Side-chain swaps in a nanobody against clostridial phosphopantetheine adenylyltransferase

The starting design was a nanobody that lay across two helices and the C-terminal tail of phosphopantetheine adenylyltransferase from Clostridia. All structures and binding effects described here were computed, and none was measured.

Target sequence: MKIAVYSGTFDPVTNGHLSVLERGARLFDHVYVAVARQNYKSNLFNTEERLILLEDAVRCMANVTVEAFDGLLVDFAKEKGAVGILRGLRVITDFEYEMQMASFNKYLCPSIDTVYLTAAPEFSFVSSSMIRNIAELNGDVSAFVPSGVAEALREKYGYSDASSTPSL

Starting nanobody: EVQLVESGGGLVQPGGSLRLSCAASGFIFGLSRMSWVRQAPGKGLEWVATISIFGRKKDYVDSVKGRFTISRDNAKKSLYLQMNSLRAEDTAVYYCAKLSRDSNRIESRGQGTLVTVSS

In silico complex, binder last:
């Protein structure tokens, strides 16, 4: 049984993340999407919001589980019996950073390798920071994020239409 | 599968207060807009209030503005309605309602809780 862990901030999850995850879910028997529980001041969505958005986005992926974790990613991965840590490659990937982290994680847990997967070409330029910036300016990001994420972004920036009287 | 269970109704004198609660299950509560609607005896359904998914936007029917407050606790999957300065015309069965994600329609509602405002 080949288990992988796919880590990230996911603030928010994007179709670029899902593209990588879908490919990982084909290569491994199970994939844990790992969200660090610690909230940073700059995050748009808190940990619970990021988990809810991820769980909605992966509802139809039977071999994918979303979990929050504390501490080192390699300890979480070891706890799950993972053989690999998944990372996505994009056009603007910081390869120096990725090499350092992969080497450090291999040092800490030699039985776990880092595996890099590309996003589908149409999402290779998508990042959470770009999505947040466009959404803040009331740009339409619906082609690049799950529908639940698009709605959550509109509310966070005050563009939600939630105030309409419902049809009875 | 979707379940909405209202509570907190009862008999109260005019000018009194009540707090309604709704326990939700079977759906992703934190991504669902929620409403309170009510039905007075012999009348059709009337919309009371709507709250957005993070609670940042709240809307009320004019007759309850300033007296009622809708709120939600996404961690507890609960919707609330604080009703103050109650009037006889507020007498109704109050329903917790889940709105459709892609329209402004009520998708599901609970069985309701009766509020009676009488001397």
């Amino acid at each position: 049984m080949k288990i992988a862990v796919y880590s990230g901030t996911f603030d928010p999850v994007t179709n670029g993340h899902l593209s990588v995850l879908e490919r990982g879910a084909r290569l491994f028997d199970h994939v844990y999407v790992a969200v660090a529980r610690q909230n940073y001041k700059s995050n748009l969505f808190n940990t619970e919001e990021r988990l809810i958005l991820l769980e909605d986005a992966v509802r139809c992926m039977a071999n994918v589980t979303v979990e929050a974790f504390d501490g080192l990613l390699v300890d979480f991965a070891k706890e799950k019996g993972a053989v690999g840590i998944l990372r996505g490659l994009r056009v603007i990937t910081d390869f120096e950073y990725e090499m350092q982290m992969a080497s450090f994680n291999k040092y800490l847990c030699p039985s776990i390798d880092t595996v890099y997967l590309t996003a589908a070409p149409e999402f290779s330029f998508v990042s959470s920071s770009m999505i947040r910036n466009i959404a803040e300016l009331n740009g339409d990001v619906s082609a690049f994020v799950p529908s639940g994420v698009a709605e959550a972004l509109r509310e966070k920036y005050g563009y939600s239409d939630a105030s309409s009287t419902p049809s009875l | 599968e979707v379940q909405l269970v209202e509570s907190g109704g009862g008999l109260v004198q005019p000018g009194g207060s009540l707090r309604l609660s709704c326990a939700a299950s079977g759906f992703i509560f934190g991504l669902s807009r929620m409403s309170w609607v009510r039905q007075a005896p012999g009348k059709g359904l009337e919309w009371v209030a709507t709250i957005s998914i993070f609670g940042r936007k709240k809307d009320y029917v004019d007759s309850v503005k300033g007296r009622f407050t809708i709120s939600r606790d996404n961690a507890k999957k609960s919707l609330y309605l604080q009703m103050n300065s109650l009037r006889a015309e507020d007498t109704a069965v109050y329903y917790c309602a889940k709105l459709s994600r892609d329209s402004n329609r009520i998708e599901s509602r609970g069985q309701g809780t009766l509020v009676t405002v009488s001397s």

Numbering runs sequentially along each chain and follows no antibody scheme. In CDR1, Ile28 and Leu31 rested on the target helix carrying Asp56, which also formed a salt bridge with Arg101 of CDR3. CDR2 wrapped around target Glu155, with the binder's Phe54 reaching between the helices. CDR3 and framework Trp47 met the tail.

Trial 1 made R33I+F54K. Arg33 had no stable partner, while Phe54 lay against target Phe45, Glu49, Ala152, Glu155 and Lys156. The variant was predicted to bind far more weakly than the starting baseline, and no reliable complex emerged. Putting a charge in place of a well-packed ring was a plausible cause, although the swaps were not separated.

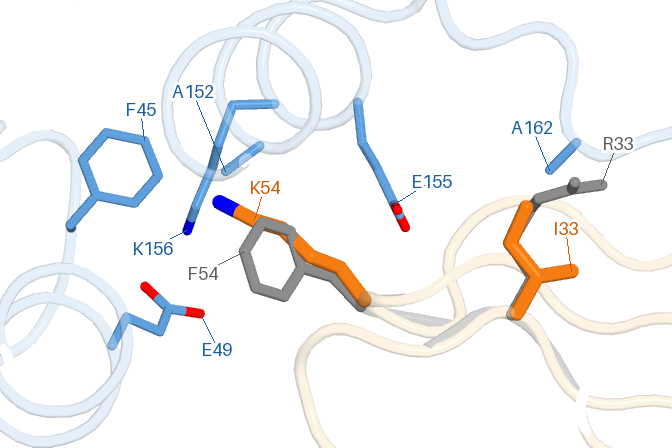
F54K+R33I laid onto the earlier pose near target Phe45, Glu49 and Lys156, with old side chains gray, new ones orange and target residues blue. These views use one predicted model apiece and draw its polar contacts as dashes; the description keeps to bonds found in a majority of the models.

Trial 2 made K57N in CDR2, where the lysine hydrogen-bonded to the backbone of target Ser160. Predicted binding was about the same, and the baseline stayed. Asn57 rested against that serine instead, suggesting that the lysine's bond was dispensable.

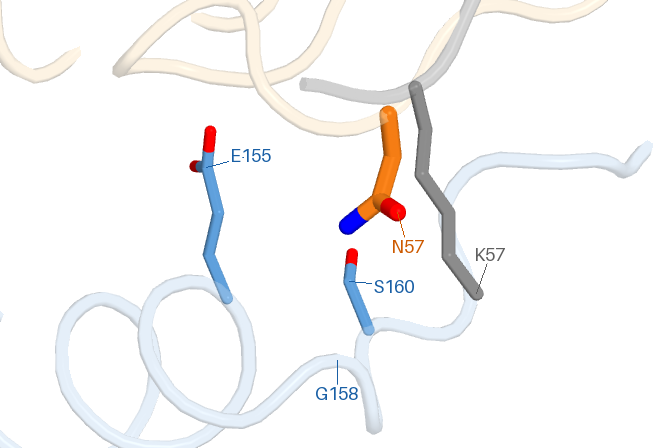
K57N beside target Glu155, Gly158 and Ser160.

Trial 3 paired R33E+G55E. Arg33 lacked a lasting contact, and the Gly55 backbone hydrogen-bonded to target Glu155. This design was expected to be a far weaker binder. It could not be placed with confidence, perhaps because the added acids repelled the target's glutamates or because the turn needed glycine.

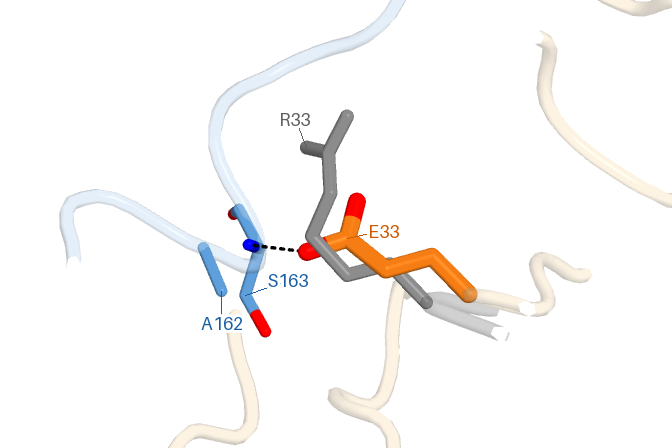
R33E near target Ala162 and Ser163.

Trial 4 combined I28T+G30A+D102E+I106V across CDR1 and CDR3. Ile28 touched target Asp56 and Ile106 touched target Leu168, while Gly30 and Asp102 had no consistent partners. The variant was predicted to bind better and became the baseline. Thr28 added a hydrogen bond to target Asp56, Ala30 met target Ile52, and Glu102 grazed target Ser147. Val106 kept the leucine contact and paired its backbone with that of target Ser167. The binder's Arg101 and Arg105 also gained contacts. Several small improvements in fit may have added up.

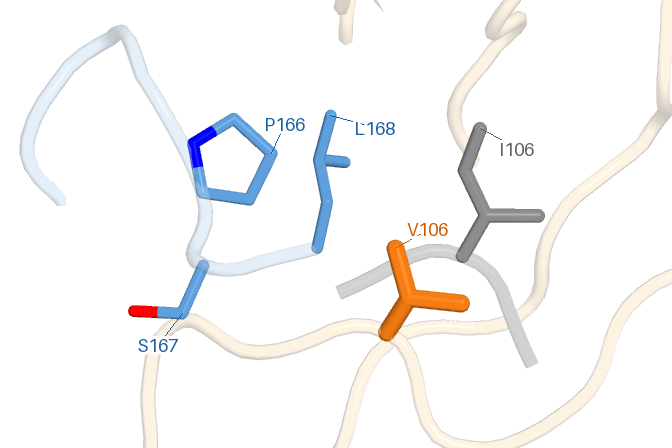
I106V alongside target Pro166, Ser167 and Leu168.

Trial 5 made I53L+R56K in CDR2. Ile53 touched target Glu151, Ala152 and Glu155, Arg56 leaned on that last glutamate, and both bonded to it through their backbones. The pair was predicted to bind more tightly and was carried forward. Both backbone bonds survived, while Lys56 bonded to the backbone of target Lys156 and Arg101 to that of target Ser147. These additions may have outweighed lost packing, including that of binder Leu31 against target Ile52.

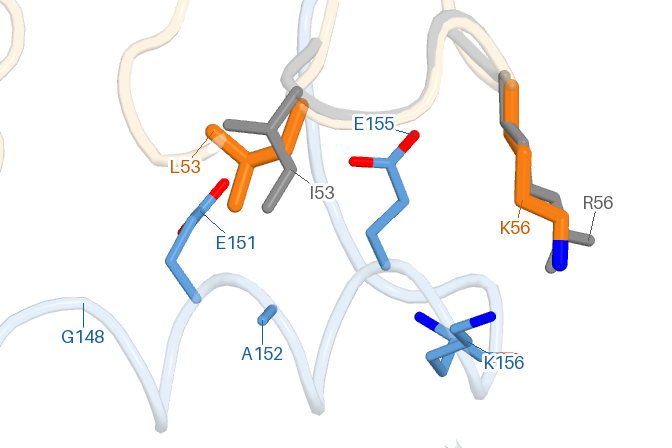
I53L+R56K facing target Glu151, Ala152, Glu155 and Lys156.

Trial 6 made S52M, replacing a CDR2 serine that hydrogen-bonded to target Glu155. The result was predicted to bind worse and was dropped. Met52 lay against target Glu155 and Ala162, but the serine's bond was gone, as were the backbone bonds from binder Gly55 and Lys56. The small hydroxyl probably helped seat the carboxylate in the loop, which a long nonpolar chain could not do.

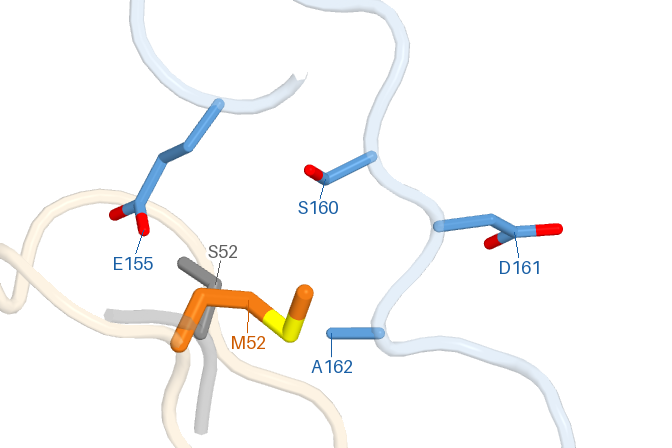
S52M near target Glu155 and Ala162.

Trial 7 combined T28L+S52I+N104Y+V106Y. Thr28 and Ser52 bonded to target Asp56 and Glu155 respectively, while Asn104 and Val106 held the target's tail from Ser164 to Leu168. A far weaker binder was expected, with no dependable pose. The swaps removed hydrogen-bonding groups or added bulk in every CDR, so the loss could not be assigned to any one of them.

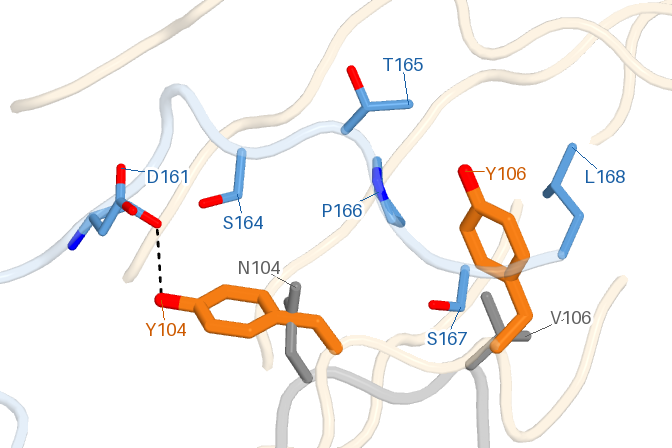
N104Y+V106Y along target Ser164, Thr165, Pro166, Ser167 and Leu168.

Trial 8 made S52G+G55S at positions that both hydrogen-bonded to target Glu155. The variant was predicted to bind far worse. Gly52 only brushed the glutamate, Ser55 found no stable partner, and binder Phe54 lost its hold on target Glu155 and Lys156. Despite new packing elsewhere, moving the hydroxyl along the loop apparently could not reproduce the original fit.

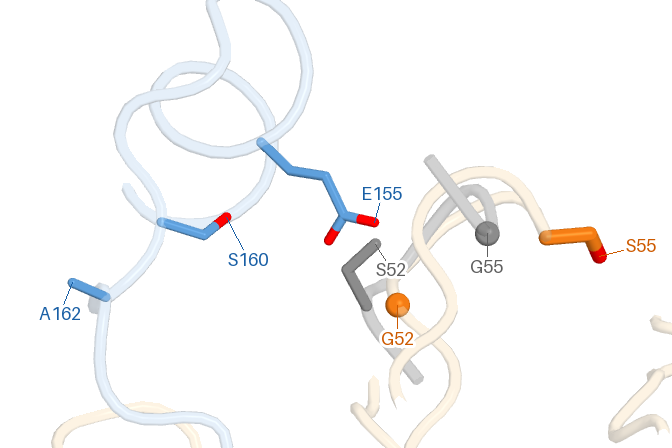
S52G+G55S with target Glu155, Ser160 and Ala162.

Trial 9 introduced S32H+F54W+K58T+R101Y. Ser32 and Lys58 had no regular contacts, Phe54 sat between the helices, and Arg101 made its salt bridge to target Asp56 and bonded to target Ser147. The design was predicted to bind far more weakly. His32 and Thr58 stayed unengaged, Trp54 lacked the contact with target Glu49, and binder Gly55 and Lys56 lost their bonds to target Glu155. Tyr101 offered the aspartate only a neutral hydrogen bond. Both a crowded CDR2 and the missing charge pair may have contributed.

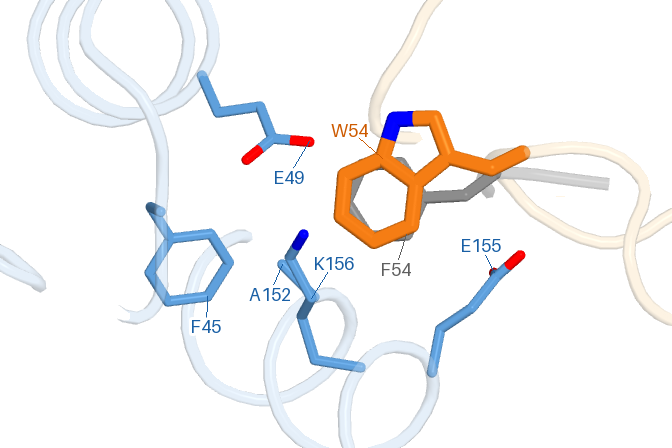
F54W among target Phe45, Glu49, Ala152, Glu155 and Lys156.

Trial 10 made T28I+L53Y+K56R+V106I. Thr28 bonded to target Asp56, binder Leu53 and Lys56 lay on the helix bearing target Glu155, and Val106 held the tail. This was expected to be a much weaker binder, and its placement was unresolved. Only Tyr53 was new, since the other swaps restored starting residues. Its ring may have been too large, but that effect was mixed with the undoing of earlier changes.

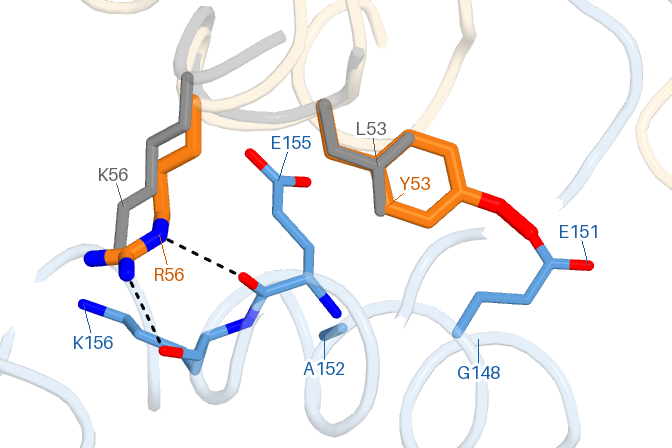
L53Y+K56R beside target Glu151, Ala152, Glu155 and Lys156.

Trial 11 paired L31Y+D59S. Leu31 touched target Leu53 and Asp56, and Asp59 in CDR2 touched target Ala162 and Ser163. The variant was predicted to bind far worse, leaving no trustworthy contacts to inspect. Tyrosine may have overfilled the space at the helix, or serine may have loosened the hold on the tail.

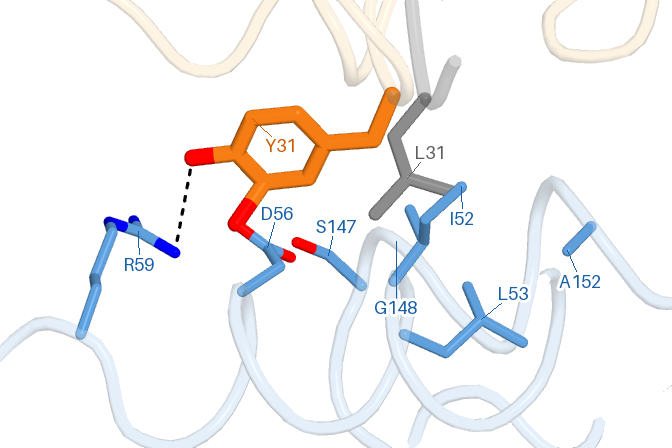
L31Y near target Ile52, Leu53, Asp56 and Arg59.

Trial 12 made L31R+S52A, changing the same helix-facing leucine and the serine bonded to target Glu155. The prediction was for a far weaker binder with no settled pose. Alanine could not make the serine's bond, and arginine brought charge to a partly nonpolar site near target Arg59. Either could have been costly.

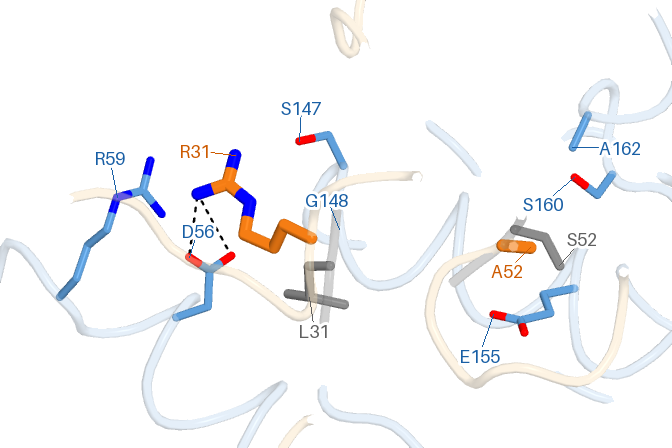
L31R+S52A with target Asp56, Arg59 and Glu155.

Trial 13 made S52D+G55L, where the serine side chain and glycine backbone both engaged target Glu155. This pair was predicted to bind much more weakly, and no credible complex formed. Aspartate probably repelled the glutamate, and leucine may have strained a turn suited to glycine.

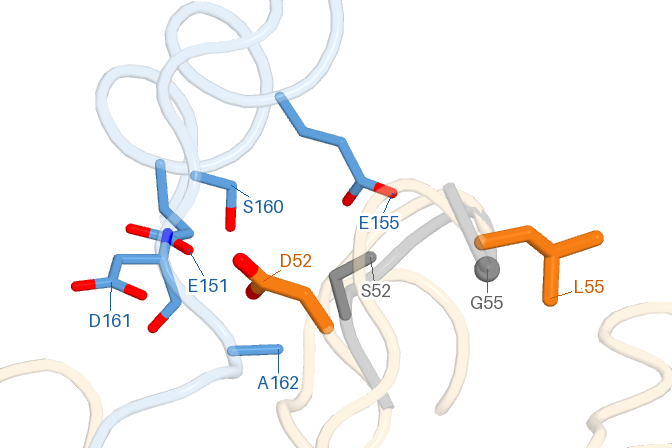
S52D+G55L laid onto the earlier pose near target Glu151, Glu155 and Asp161.

Trial 14 made T28N alone. Thr28 both pressed against target Asp56 and hydrogen-bonded to it. The variant was predicted to bind far worse. Asn28 kept the bond but lost the packing, binder Arg101 lost its bond to the backbone of target Ser147, and binder Lys56 came near the like charge of target Lys156. Threonine and isoleucine had both packed here, suggesting a role for a side chain branched close to the backbone, though the contacts only partly explained so large a drop.

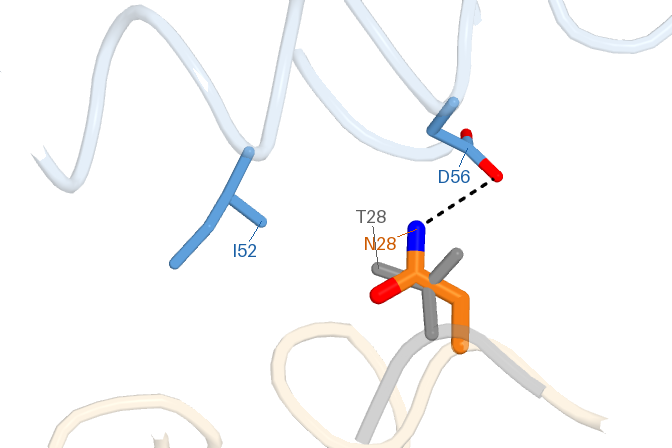
T28N beside target Ile52 and Asp56.

Trial 15 combined S35Y+V106Y. Ser35 in CDR1 just reached target Pro166, while Val106 paired with the backbone of target Ser167 and touched target Leu168. The design was expected to be a far weaker binder and could not be reliably positioned. The added rings may have taken up room that the tail needed.

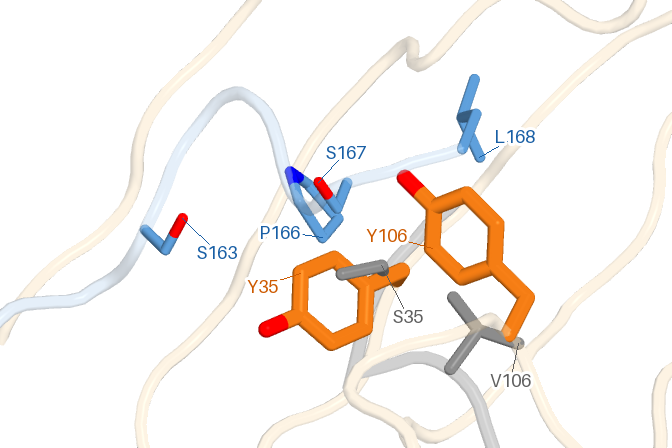
S35Y+V106Y near target Pro166, Ser167 and Leu168.

Trial 16 made K57N on the baseline from trial 5, in which Lys57 simply rested against target Ser160. The variant was predicted to bind more tightly and became the baseline. Asn57 touched the same serine, so its contacts did not explain the gain. The swap had been neutral in trial 2, where it cost a hydrogen bond, and its value seemingly depended on the surrounding design.

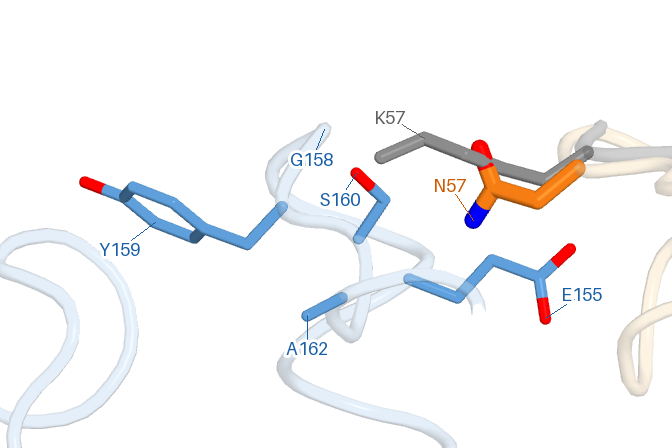
K57N near target Glu155, Tyr159 and Ser160.

The best design carried I28T+G30A+I53L+R56K+K57N+D102E+I106V. It was predicted to bind far better than the start, with a confidently modelled interface that also included a salt bridge from binder Arg33 to target Glu151.

Final nanobody: EVQLVESGGGLVQPGGSLRLSCAASGFTFALSRMSWVRQAPGKGLEWVATISLFGKNKDYVDSVKGRFTISRDNAKKSLYLQMNSLRAEDTAVYYCAKLSRESNRVESRGQGTLVTVSS

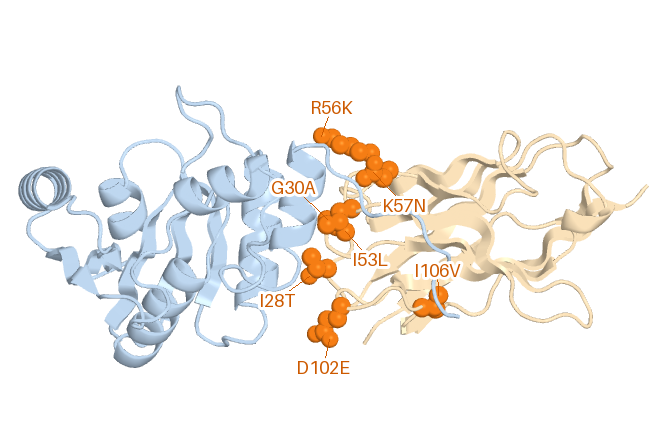
The final complex, with the target pale blue, the binder pale orange and side chains that differ from the start as orange spheres.

The predictions most consistently favored a CDR2 that cupped target Glu155, using a small hydroxyl at binder position 52, glycine at 55 and backbone hydrogen bonds from 53 through 56. Around that core, the favored binder had Leu53 and Phe54 for nonpolar packing, followed by Lys56 and Asn57. At the target's Asp56 helix, it used a branched hydrogen-bond donor at 28, alanine at 30, leucine at 31 and a positive charge at 101. Along the tail, binder Asn104 and a compact Val106 paired with the target backbone, while Trp47 and Leu99 supported target Pro166.

The predictions disfavored every variant that replaced binder Ser52, Phe54, Gly55, Leu31 or Arg33, and every one that added a tyrosine or tryptophan. Most of those swaps came in groups, so the firmest individual warnings were against S52M and T28N. Overall, the predictions favored modest changes in size and polarity that preserved the hydrogen bonds to the target's acidic side chains and tail.